Minibinder designs against a GreA-like transcription elongation factor from Flavobacteriaceae

Target: MEKAAGRIGTIIVKKYRTKGNKILILEKKEMKHGNLVFSAGDFLMIKKYQKDFLVYEDYSHKNSLDLLNEHMLEAMVLEANDMPSHIVQMYAHITVKCTLGWEDTFQLVAPCEENIKENKVSVISSLGASVIGLAEGDKVTIGLPGSRIHLTITNVQQAKSKVIPFIPKEELKKLVLKRKHNLLTLNM

Starting binder: MPYPYDKETQKAVEEFKEEARKAGATTPEEAQKFLFKELEEALKTDKKSQRLFQVFLRHPSYILNL

Computed backbone of the complex, before any changes:
Amino acid sequence: MEKAAGRIGTIIVKKYRTKGNKILILEKKEMKHGNLVFSAGDFLMIKKYQKDFLVYEDYSHKNSLDLLNEHMLEAMVLEANDMPSHIVQMYAHITVKCTLGWEDTFQLVAPCEENIKENKVSVISSLGASVIGLAEGDKVTIGLPGSRIHLTITNVQQAKSKVIPFIPKEELKKLVLKRKHNLLTLNM
Amino acid sequence: MPYPYDKETQKAVEEFKEEARKAGATTPEEAQKFLFKELEEALKTDKKSQRLFQVFLRHPSYILNL
């Protein structure tokens, strides 16, 4: 229902939420901000994290990661210098506000860095996978059908420094150019 | 489980599950409704409720599977 890794996220529900959401989900319209947006480094590292953590906690967790991976096939991938400041990236501090009135700020981190006491959220957890690549103002819903909580991303503060994996120039070009071509054709 | 919670968090989750069972919840959907009802008034001020919500957001099955 909500915007989380696309299939779980609000992108489709926000546009046609009260009228046959199932039909509208199958028939996507132009949604320039509905696609996930990643830096090339984050895109590649998240794919690696998914491969490295094939053993899941439960079926629901596996579904969240499968949905993220499916939406990454259509994601916008940019060079680090081209990333908009308001896109949820690895190591950013993300503030969310829920419909119950609570507000919380957490940091997205690699799976091995997850720590509930320090409010560090793994990018491959249900929450992390639901928000990565979204923007300020985007909404997601977490939970089982029928009694879902709605979250709004109210602030994204990028890390002042983070380790960026080295990507060979030819691999970077191929990844970014392919995604950039798709965006240019959609804008025409 | 790949990420075990600390003892305090585990205890909070078990206490929630006991309360949900006493209230008649038997399915994850019923557990979720019970959780959200409890959170409506407590989430802003009660640290135990905030921790339960954090667990729910990260790994909903861990708290909803009674």
């Amino acid at each position: 229902m909500e915007k989380a890794a696309g299939r779980i996220g609000t992108i489709i529900v926000k546009k046609y939420r009260t009228k046959g959401n199932k039909i509208l989900i199958l028939e996507k319209k132009e949604m320039k901000h509905g696609n996930l947006v990643f830096s090339a480094g984050d895109f590649l590292m998240i794919k690696k994290y998914q491969k490295d953590f094939l053993v899941y906690e439960d079926y629901s967790h596996k579904n969240s990661l499968d949905l993220l991976n499916e939406h990454m096939l259509e994601a916008m991938v940019l060079e680090a210098n081209d990333m908009p400041s308001h896109i949820v990236q690895m190591y950013a501090h993300i503030t969310v506000k829920c419909t119950l009135g609570w507000e919380d700020t957490f940091q997205l981190v690699a799976p091995c860095e997850e720590n509930i006491k320090e409010n560090k959220v793994s990018v491959i957890s249900s929450l992390g996978a639901s928000v990565i690549g979204l923007a300020e103002g985007d909404k997601v819903t977490i939970g089982l059908p029928g009694s879902r909580i709605h979250l709004t991303i109210t602030n994204v503060q990028q890390a002042k420094s983070k380790v960026i994996p080295f990507i060979p120039k030819e691999e970077l070009k191929k990844l970014v150019l392919k995604r950039k071509h798709n965006l240019l054709t959609l804008n025409m | 489980m790949p990420y075990p919670y600390d003892k305090e968090t585990q205890k909070a989750v078990e206490e929630f599950k006991e309360e949900a069972r006493k209230a008649g919840a038997t399915t994850p959907e019923e557990a979720q409704k019970f959780l959200f009802k409890e959170l409506e008034e407590a989430l802003k001020t009660d640290k135990k409720s905030q921790r339960l919500f954090q667990v729910f957001l990260r790994h909903p099955s861990y708290i909803l599977n009674l």

All structures and binding effects described here come from computation, not experiment.

1. The binder mutations p.Glu29Leu and p.Gln32Thr are together predicted to be harmful. Both helix 2 positions still touch target Leu144, but the shorter Thr32 gives up glutamine's hydrogen bond to that residue's backbone and its contact with target Ser147. The binder also shifts, and the starting sequence remains the working design.

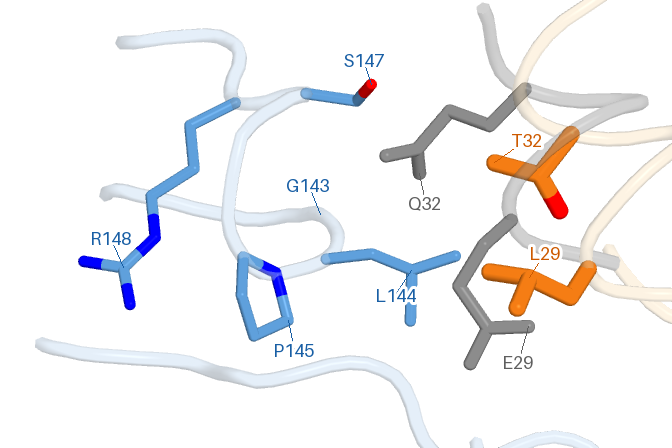
p.Gln32Thr and p.Glu29Leu near target Leu144 and Ser147, with old side chains gray, new ones orange and target residues blue. In every panel, a dashed line is a polar contact in that particular model; the description keeps to bonds found in a majority of the models.

2. With p.Pro2Gln, p.Tyr3His, p.Gln54Asp and p.Pro60Thr, computed binding goes down. In helix 3, Gln54 lay against target Trp102, whereas Asp54 brings a negative charge close to target Asp104, a plausible source of repulsion. Position 60 trades target Ser126 for Ser60, and positions 2 and 3 make no lasting contact.

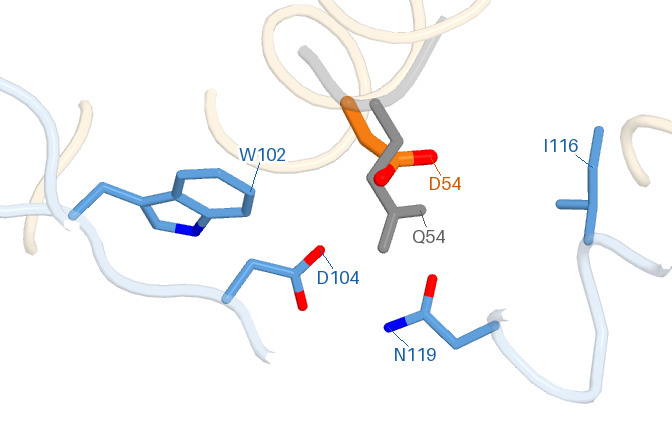
p.Gln54Asp beside target Trp102 and Asp104.

3. On its own, p.Pro2Ser is predicted to be harmful. Neither residue holds on to the target from this N-terminal loop, so local contacts do not explain the result, although binder Arg58 does lose a backbone hydrogen bond to target Ser126.

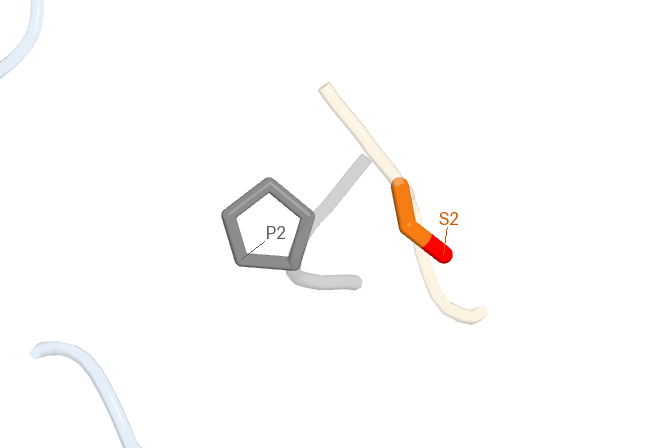
p.Pro2Ser, with the old binder overlaid on the new pose and no target residue near enough to draw.

4. Computed binding goes up with p.Gln54Arg. The arginine leaves glutamine's contact with target Trp102, forms a salt bridge with target Asp104 and reaches Ile116 and Asn119. A long, positive side chain seems to suit the acidic spot where aspartate met a like charge. This becomes the working design.

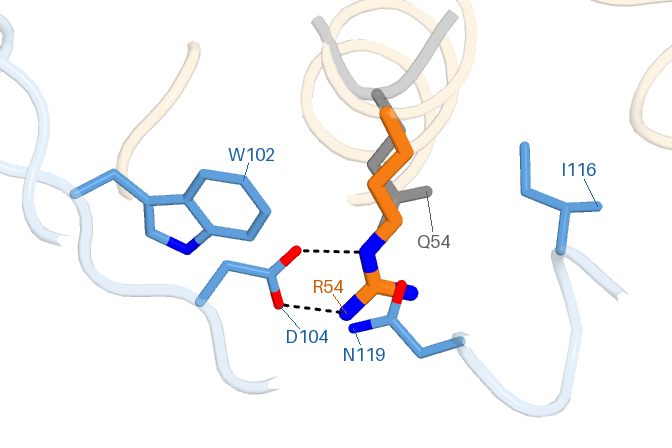
p.Gln54Arg among target Trp102, Asp104, Ile116 and Asn119.

5. The pair p.Tyr3Asn and p.Phe56His is predicted to be very harmful. Asn3 drops the hydrogen bond that Tyr3 makes to target Glu57 in the working design. Phe56 rested on target Ile142, while the more polar His56 only grazes Ile149, and binder Glu29 and Gln32 let go of target Leu144. Either mutation could be responsible.

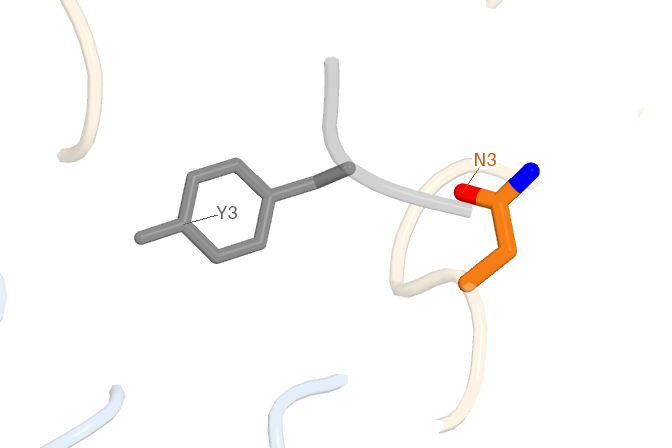
p.Tyr3Asn, with the old binder overlaid on the new pose and no target residue within drawing range.

6. After p.Gln32Glu alone, computed binding goes down sharply. Gln32 hydrogen-bonds to the backbone of target Leu144 and Ser147; Glu32 keeps only the Leu144 bond, and neighboring contacts with target Arg148, Leu100 and Gly101 disappear. This target loop probably prefers a long, neutral amide that can donate hydrogen bonds, which neither glutamate nor threonine supplies.

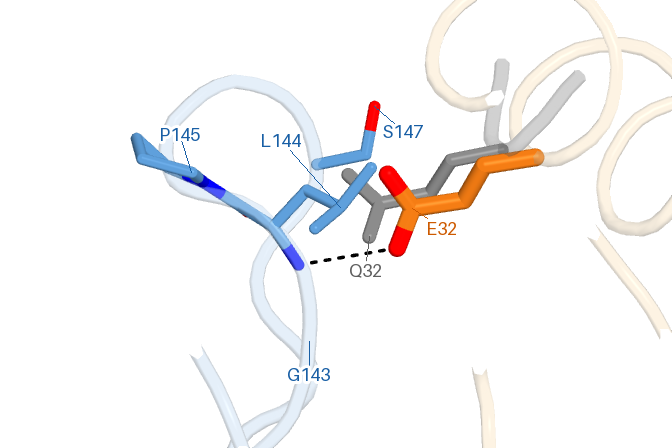
p.Gln32Glu at the target loop containing Gly143, Leu144 and Ser147.

7. Combining p.Gln50Ala, p.Val55Ile, p.Phe56Tyr and p.Arg58Met in helix 3 is predicted to be strongly harmful. Tyr56 leaves target Ile142, and Met58 gains nonpolar contacts but loses arginine's hydrogen bond to target Asn119. Ala50 meets target Trp102 through its backbone, and Ile55 stays on target Ile116. As in design 5, replacing Phe56 coincides with binder Gln32 losing its bond to target Leu144, though the cause is not isolated.

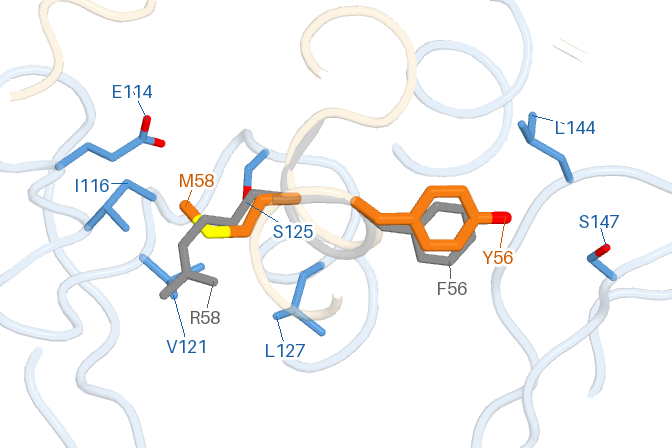
p.Arg58Met and p.Phe56Tyr with target Ile116, Val121, Leu127, Leu144 and Ser147.

8. The set p.Pro4Lys, p.Tyr5Phe, p.Lys33Asp and p.Phe36Ile is predicted to be helpful. The smaller Ile36 releases target Ser147 but keeps Arg148 and Ile149, Phe5 stays on target Ile116, and positions 4 and 33 have no steady partner. Binder Glu40 gains a salt bridge to target Arg148 and binder Phe56 reaches target Ile149, perhaps reflecting a closer fit. All four mutations enter the working design, with the credit undivided.

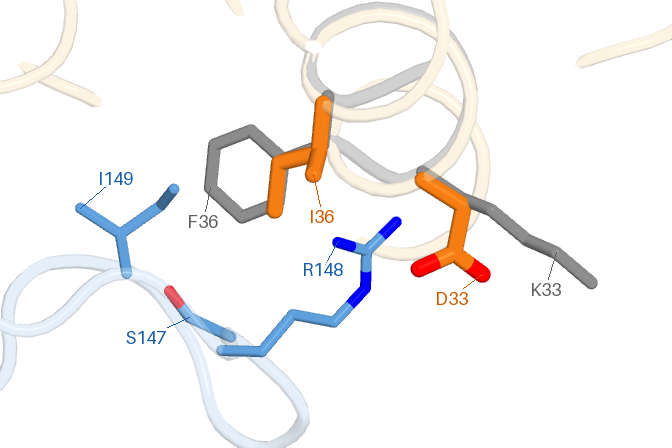
p.Phe36Ile and p.Lys33Asp near target Ser147, Arg148 and Ile149.

9. With p.Lys37Ser and p.Ser61Gln, computed binding hardly moves. Position 37 only brushes target Arg148 either way. Gln61, in helix 4, forfeits serine's hydrogen bonds to target Glu57 and Asp58, so these may be dispensable, or offset by a new salt bridge from binder Arg58 to target Glu114. Neither mutation is kept.

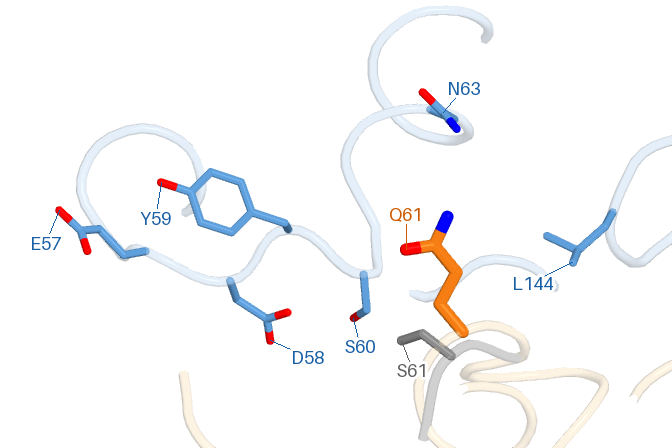
p.Ser61Gln near target Glu57, Asp58, Tyr59 and Ser60.

10. Computed binding goes down steeply with p.Asp6Arg, p.Leu39Asp, p.Glu40Asp and p.Leu57His. No reliable complex is predicted, so only the old contacts offer clues. Leu57 sat against target Leu127, Ile142 and Leu151, a greasy patch that probably suits histidine poorly. Glu40 supplied the salt bridge to target Arg148, while Asp6 and Leu39 made only glancing contact.

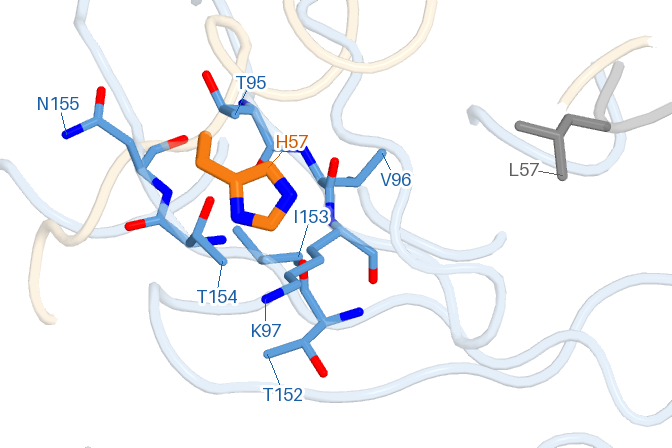
p.Leu57His, overlaid on the earlier design's pose, with target Val96, Lys97 and Ile153 among the residues drawn.

11. Together, p.Phe5Tyr, p.Ile36His, p.Glu41Lys and p.Arg58Ile are predicted to be very harmful. Tyr5 keeps target Ile116, Lys41 finds no partner, and His36 even adds hydrogen bonds to target Ser147. However, Ile58 loses arginine's bonds to target Asn119 and Ser126, and binder Glu40 parts from target Arg148. As in design 7, a nonpolar residue at 58 is a suspect.

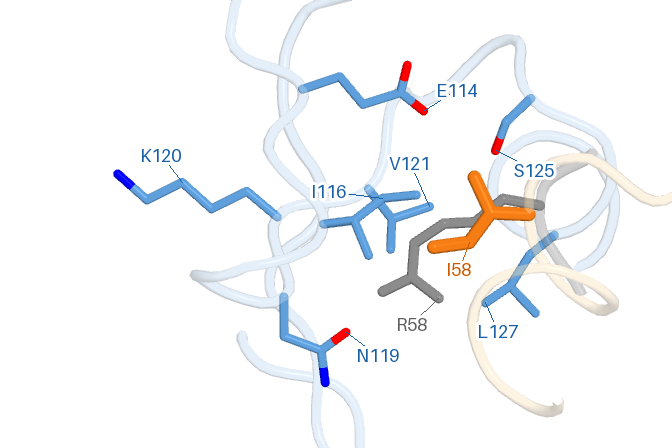
p.Arg58Ile among target Glu114, Ile116, Asn119 and Val121.

12. With p.Leu43Pro and p.Pro60Leu, computed binding goes up. Pro60 only skimmed target Asp58 and Ser126, whereas Leu60 settles against target Gly143 and Leu144, plausibly covering exposed nonpolar surface. In the loop after helix 2, Pro43 surrenders most of leucine's contact with target Leu100 and Trp102. The binder repositions, with Gln32 and Asp33 bonding to target Ser147 and Glu40 losing its salt bridge. Both mutations join the working design.

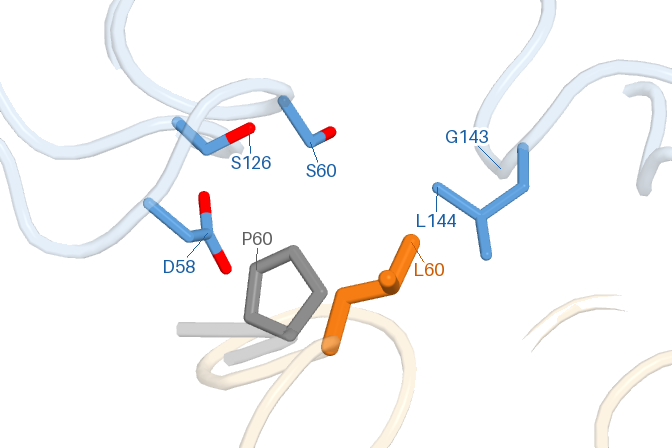
p.Pro60Leu with target Asp58, Ser126, Gly143 and Leu144.

13. The helix 3 mutations p.Phe53Leu, p.Arg54Lys, p.Phe56Ser and p.Arg58Lys are predicted to be severely harmful, leaving no dependable binding mode. Phe53 contacted a broad patch including target Cys98, Trp102, Ile149 and Leu151, and Phe56 covered Ile142 and Ile149. Both arginines formed salt bridges with target Asp104. Lysine preserves charge, but the lost aromatic bulk or guanidinium groups may be hard to replace.

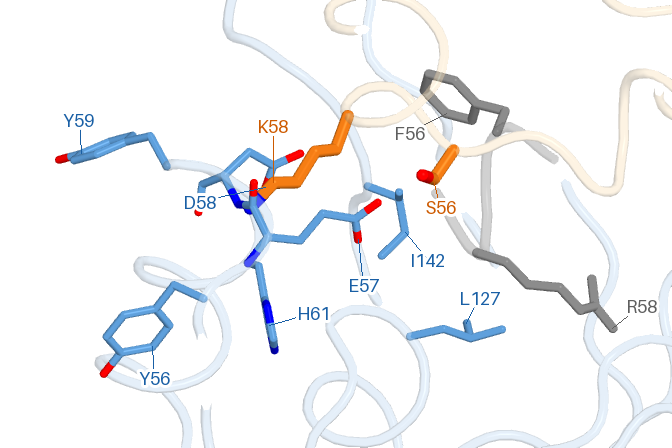
p.Arg58Lys and p.Phe56Ser, overlaid on the earlier design's pose, with target Glu57, Asp58, Leu127 and Ile142.

14. Introducing p.Phe5Trp and p.Glu29Pro is predicted to be harmless, with no clear gain. Trp5 still leans on target Ile116 and Pro29 on target Leu144, suggesting that these positions accept some variety. The working design is unchanged.

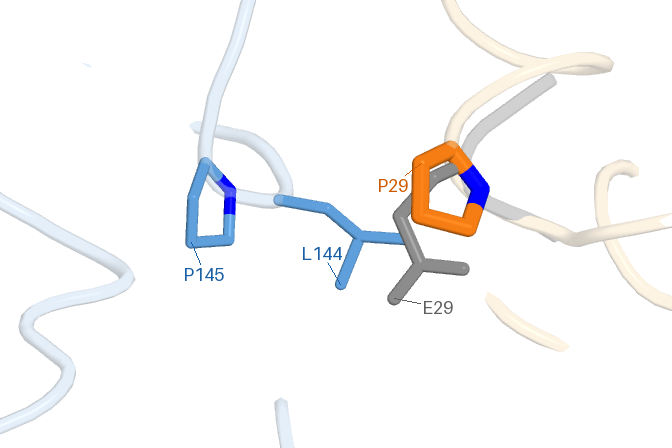
p.Glu29Pro beside target Leu144 and Pro145.

15. For p.Pro28Met, p.Glu29Gln, p.Glu40Phe and p.Pro43Val, computed binding goes far down, and the binder cannot be placed with confidence. Pro28 and Glu29 bordered target Leu144, Glu40 lay against Leu100, and Pro43 grazed Trp102. Crowding by Phe40 or altered backbone shape is conceivable, but these modest contacts do not explain the drop.

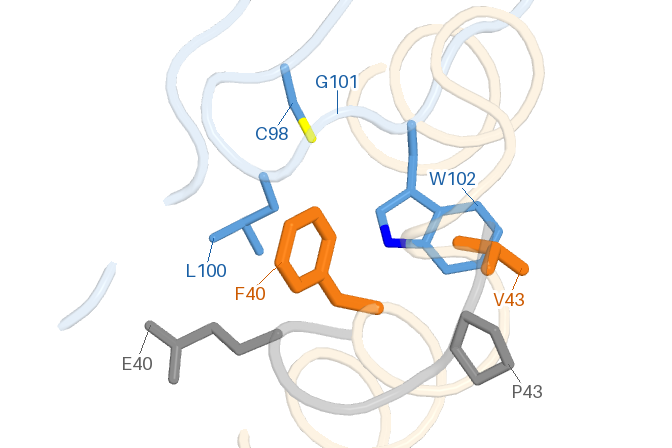
p.Glu40Phe and p.Pro43Val, overlaid on the earlier design's pose, near target Leu100, Gly101 and Trp102.

16. The single mutation p.Lys44His is predicted to be very harmful, and no convincing complex emerges. From its loop, Lys44 hydrogen-bonded to the backbone of target Leu100 and lay along Gly101 and Trp102. The shorter, stiffer histidine probably cannot do both.

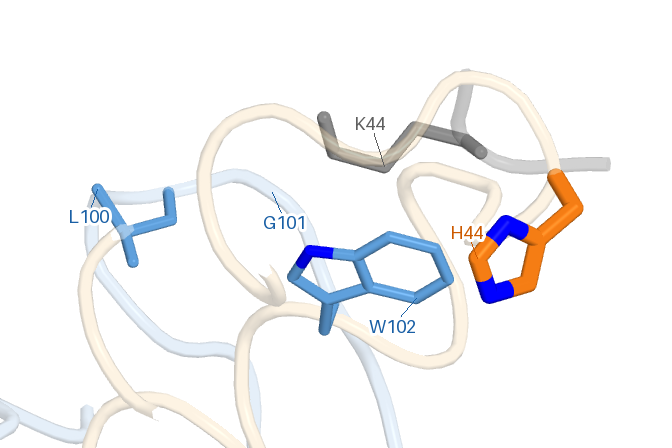
p.Lys44His, overlaid on the earlier design's pose, beside target Leu100, Gly101 and Trp102.

17. With p.Ile36Val, p.Gln50Glu, p.Phe53Ile and p.Leu60Ala, computed binding goes down markedly. Of their target partners, Val36 keeps only Ile149, Ile53 keeps only Trp102, and Ala60 keeps none. Glu50 also loses glutamine's hydrogen bond to the backbone of target Glu103. The smaller side chains likely leave the interface underfilled, though their individual costs are unknown.

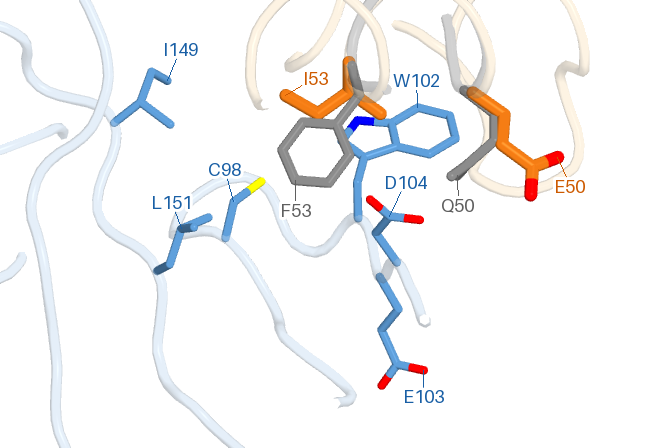
p.Phe53Ile and p.Gln50Glu with target Cys98, Trp102, Glu103, Ile149 and Leu151.

18. The mutation p.Asp33Glu is predicted to be harmless and is not adopted. Aspartate's hydrogen bond to target Ser147 fades to a light touch with the longer glutamate, so that bond appears to contribute little.

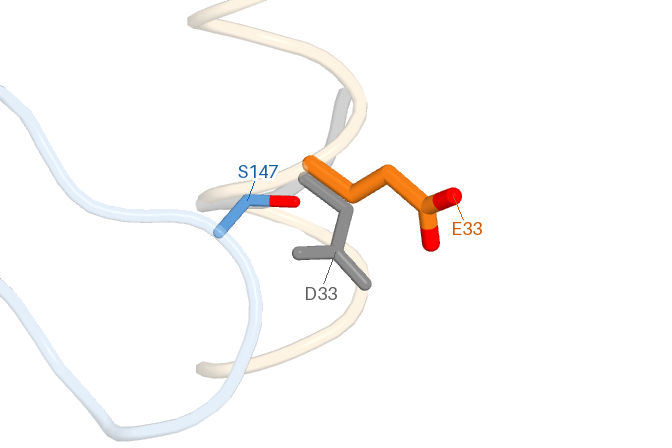
p.Asp33Glu beside target Ser147.

Design 12 is the best overall, with a confidently modelled interface and far better predicted binding than the start. It carries p.Pro4Lys, p.Tyr5Phe, p.Lys33Asp, p.Phe36Ile, p.Leu43Pro, p.Gln54Arg and p.Pro60Leu.

Final binder: MPYKFDKETQKAVEEFKEEARKAGATTPEEAQDFLIKELEEAPKTDKKSQRLFRVFLRHLSYILNL

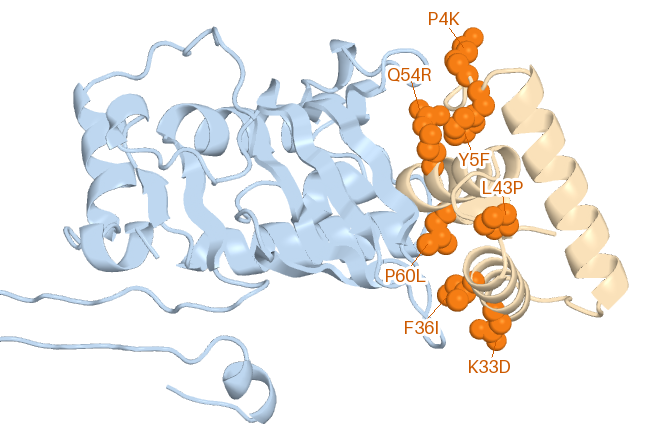
The final complex, with the target pale blue, the binder pale orange and side chains that differ from the start as orange spheres.

For this target, the predictions favor a well-filled nonpolar center: binder Phe53, Phe56 and Leu57 over target Trp102, Leu127, Ile142, Ile149 and Leu151, flanked by Ile36 at target Ile149 and Leu60 at target Leu144. They also favor arginine at binder positions 54 and 58, facing target Asp104, and long hydrogen-bond donors for the target's loop backbones, namely Gln32 at Leu144 and Ser147, and Lys44 at Leu100. Single mutations support Arg54, Gln32 and Lys44, while the other preferences are inferred from combinations. Binder positions 5, 29, 33, 37 and 61 look more tolerant.

The predictions argue against glutamate at binder position 32, histidine at 44 and, for unclear reasons, serine at 2. With less certainty, they disfavor an acid at 54, a nonpolar residue at 58, and smaller or more polar side chains in the center.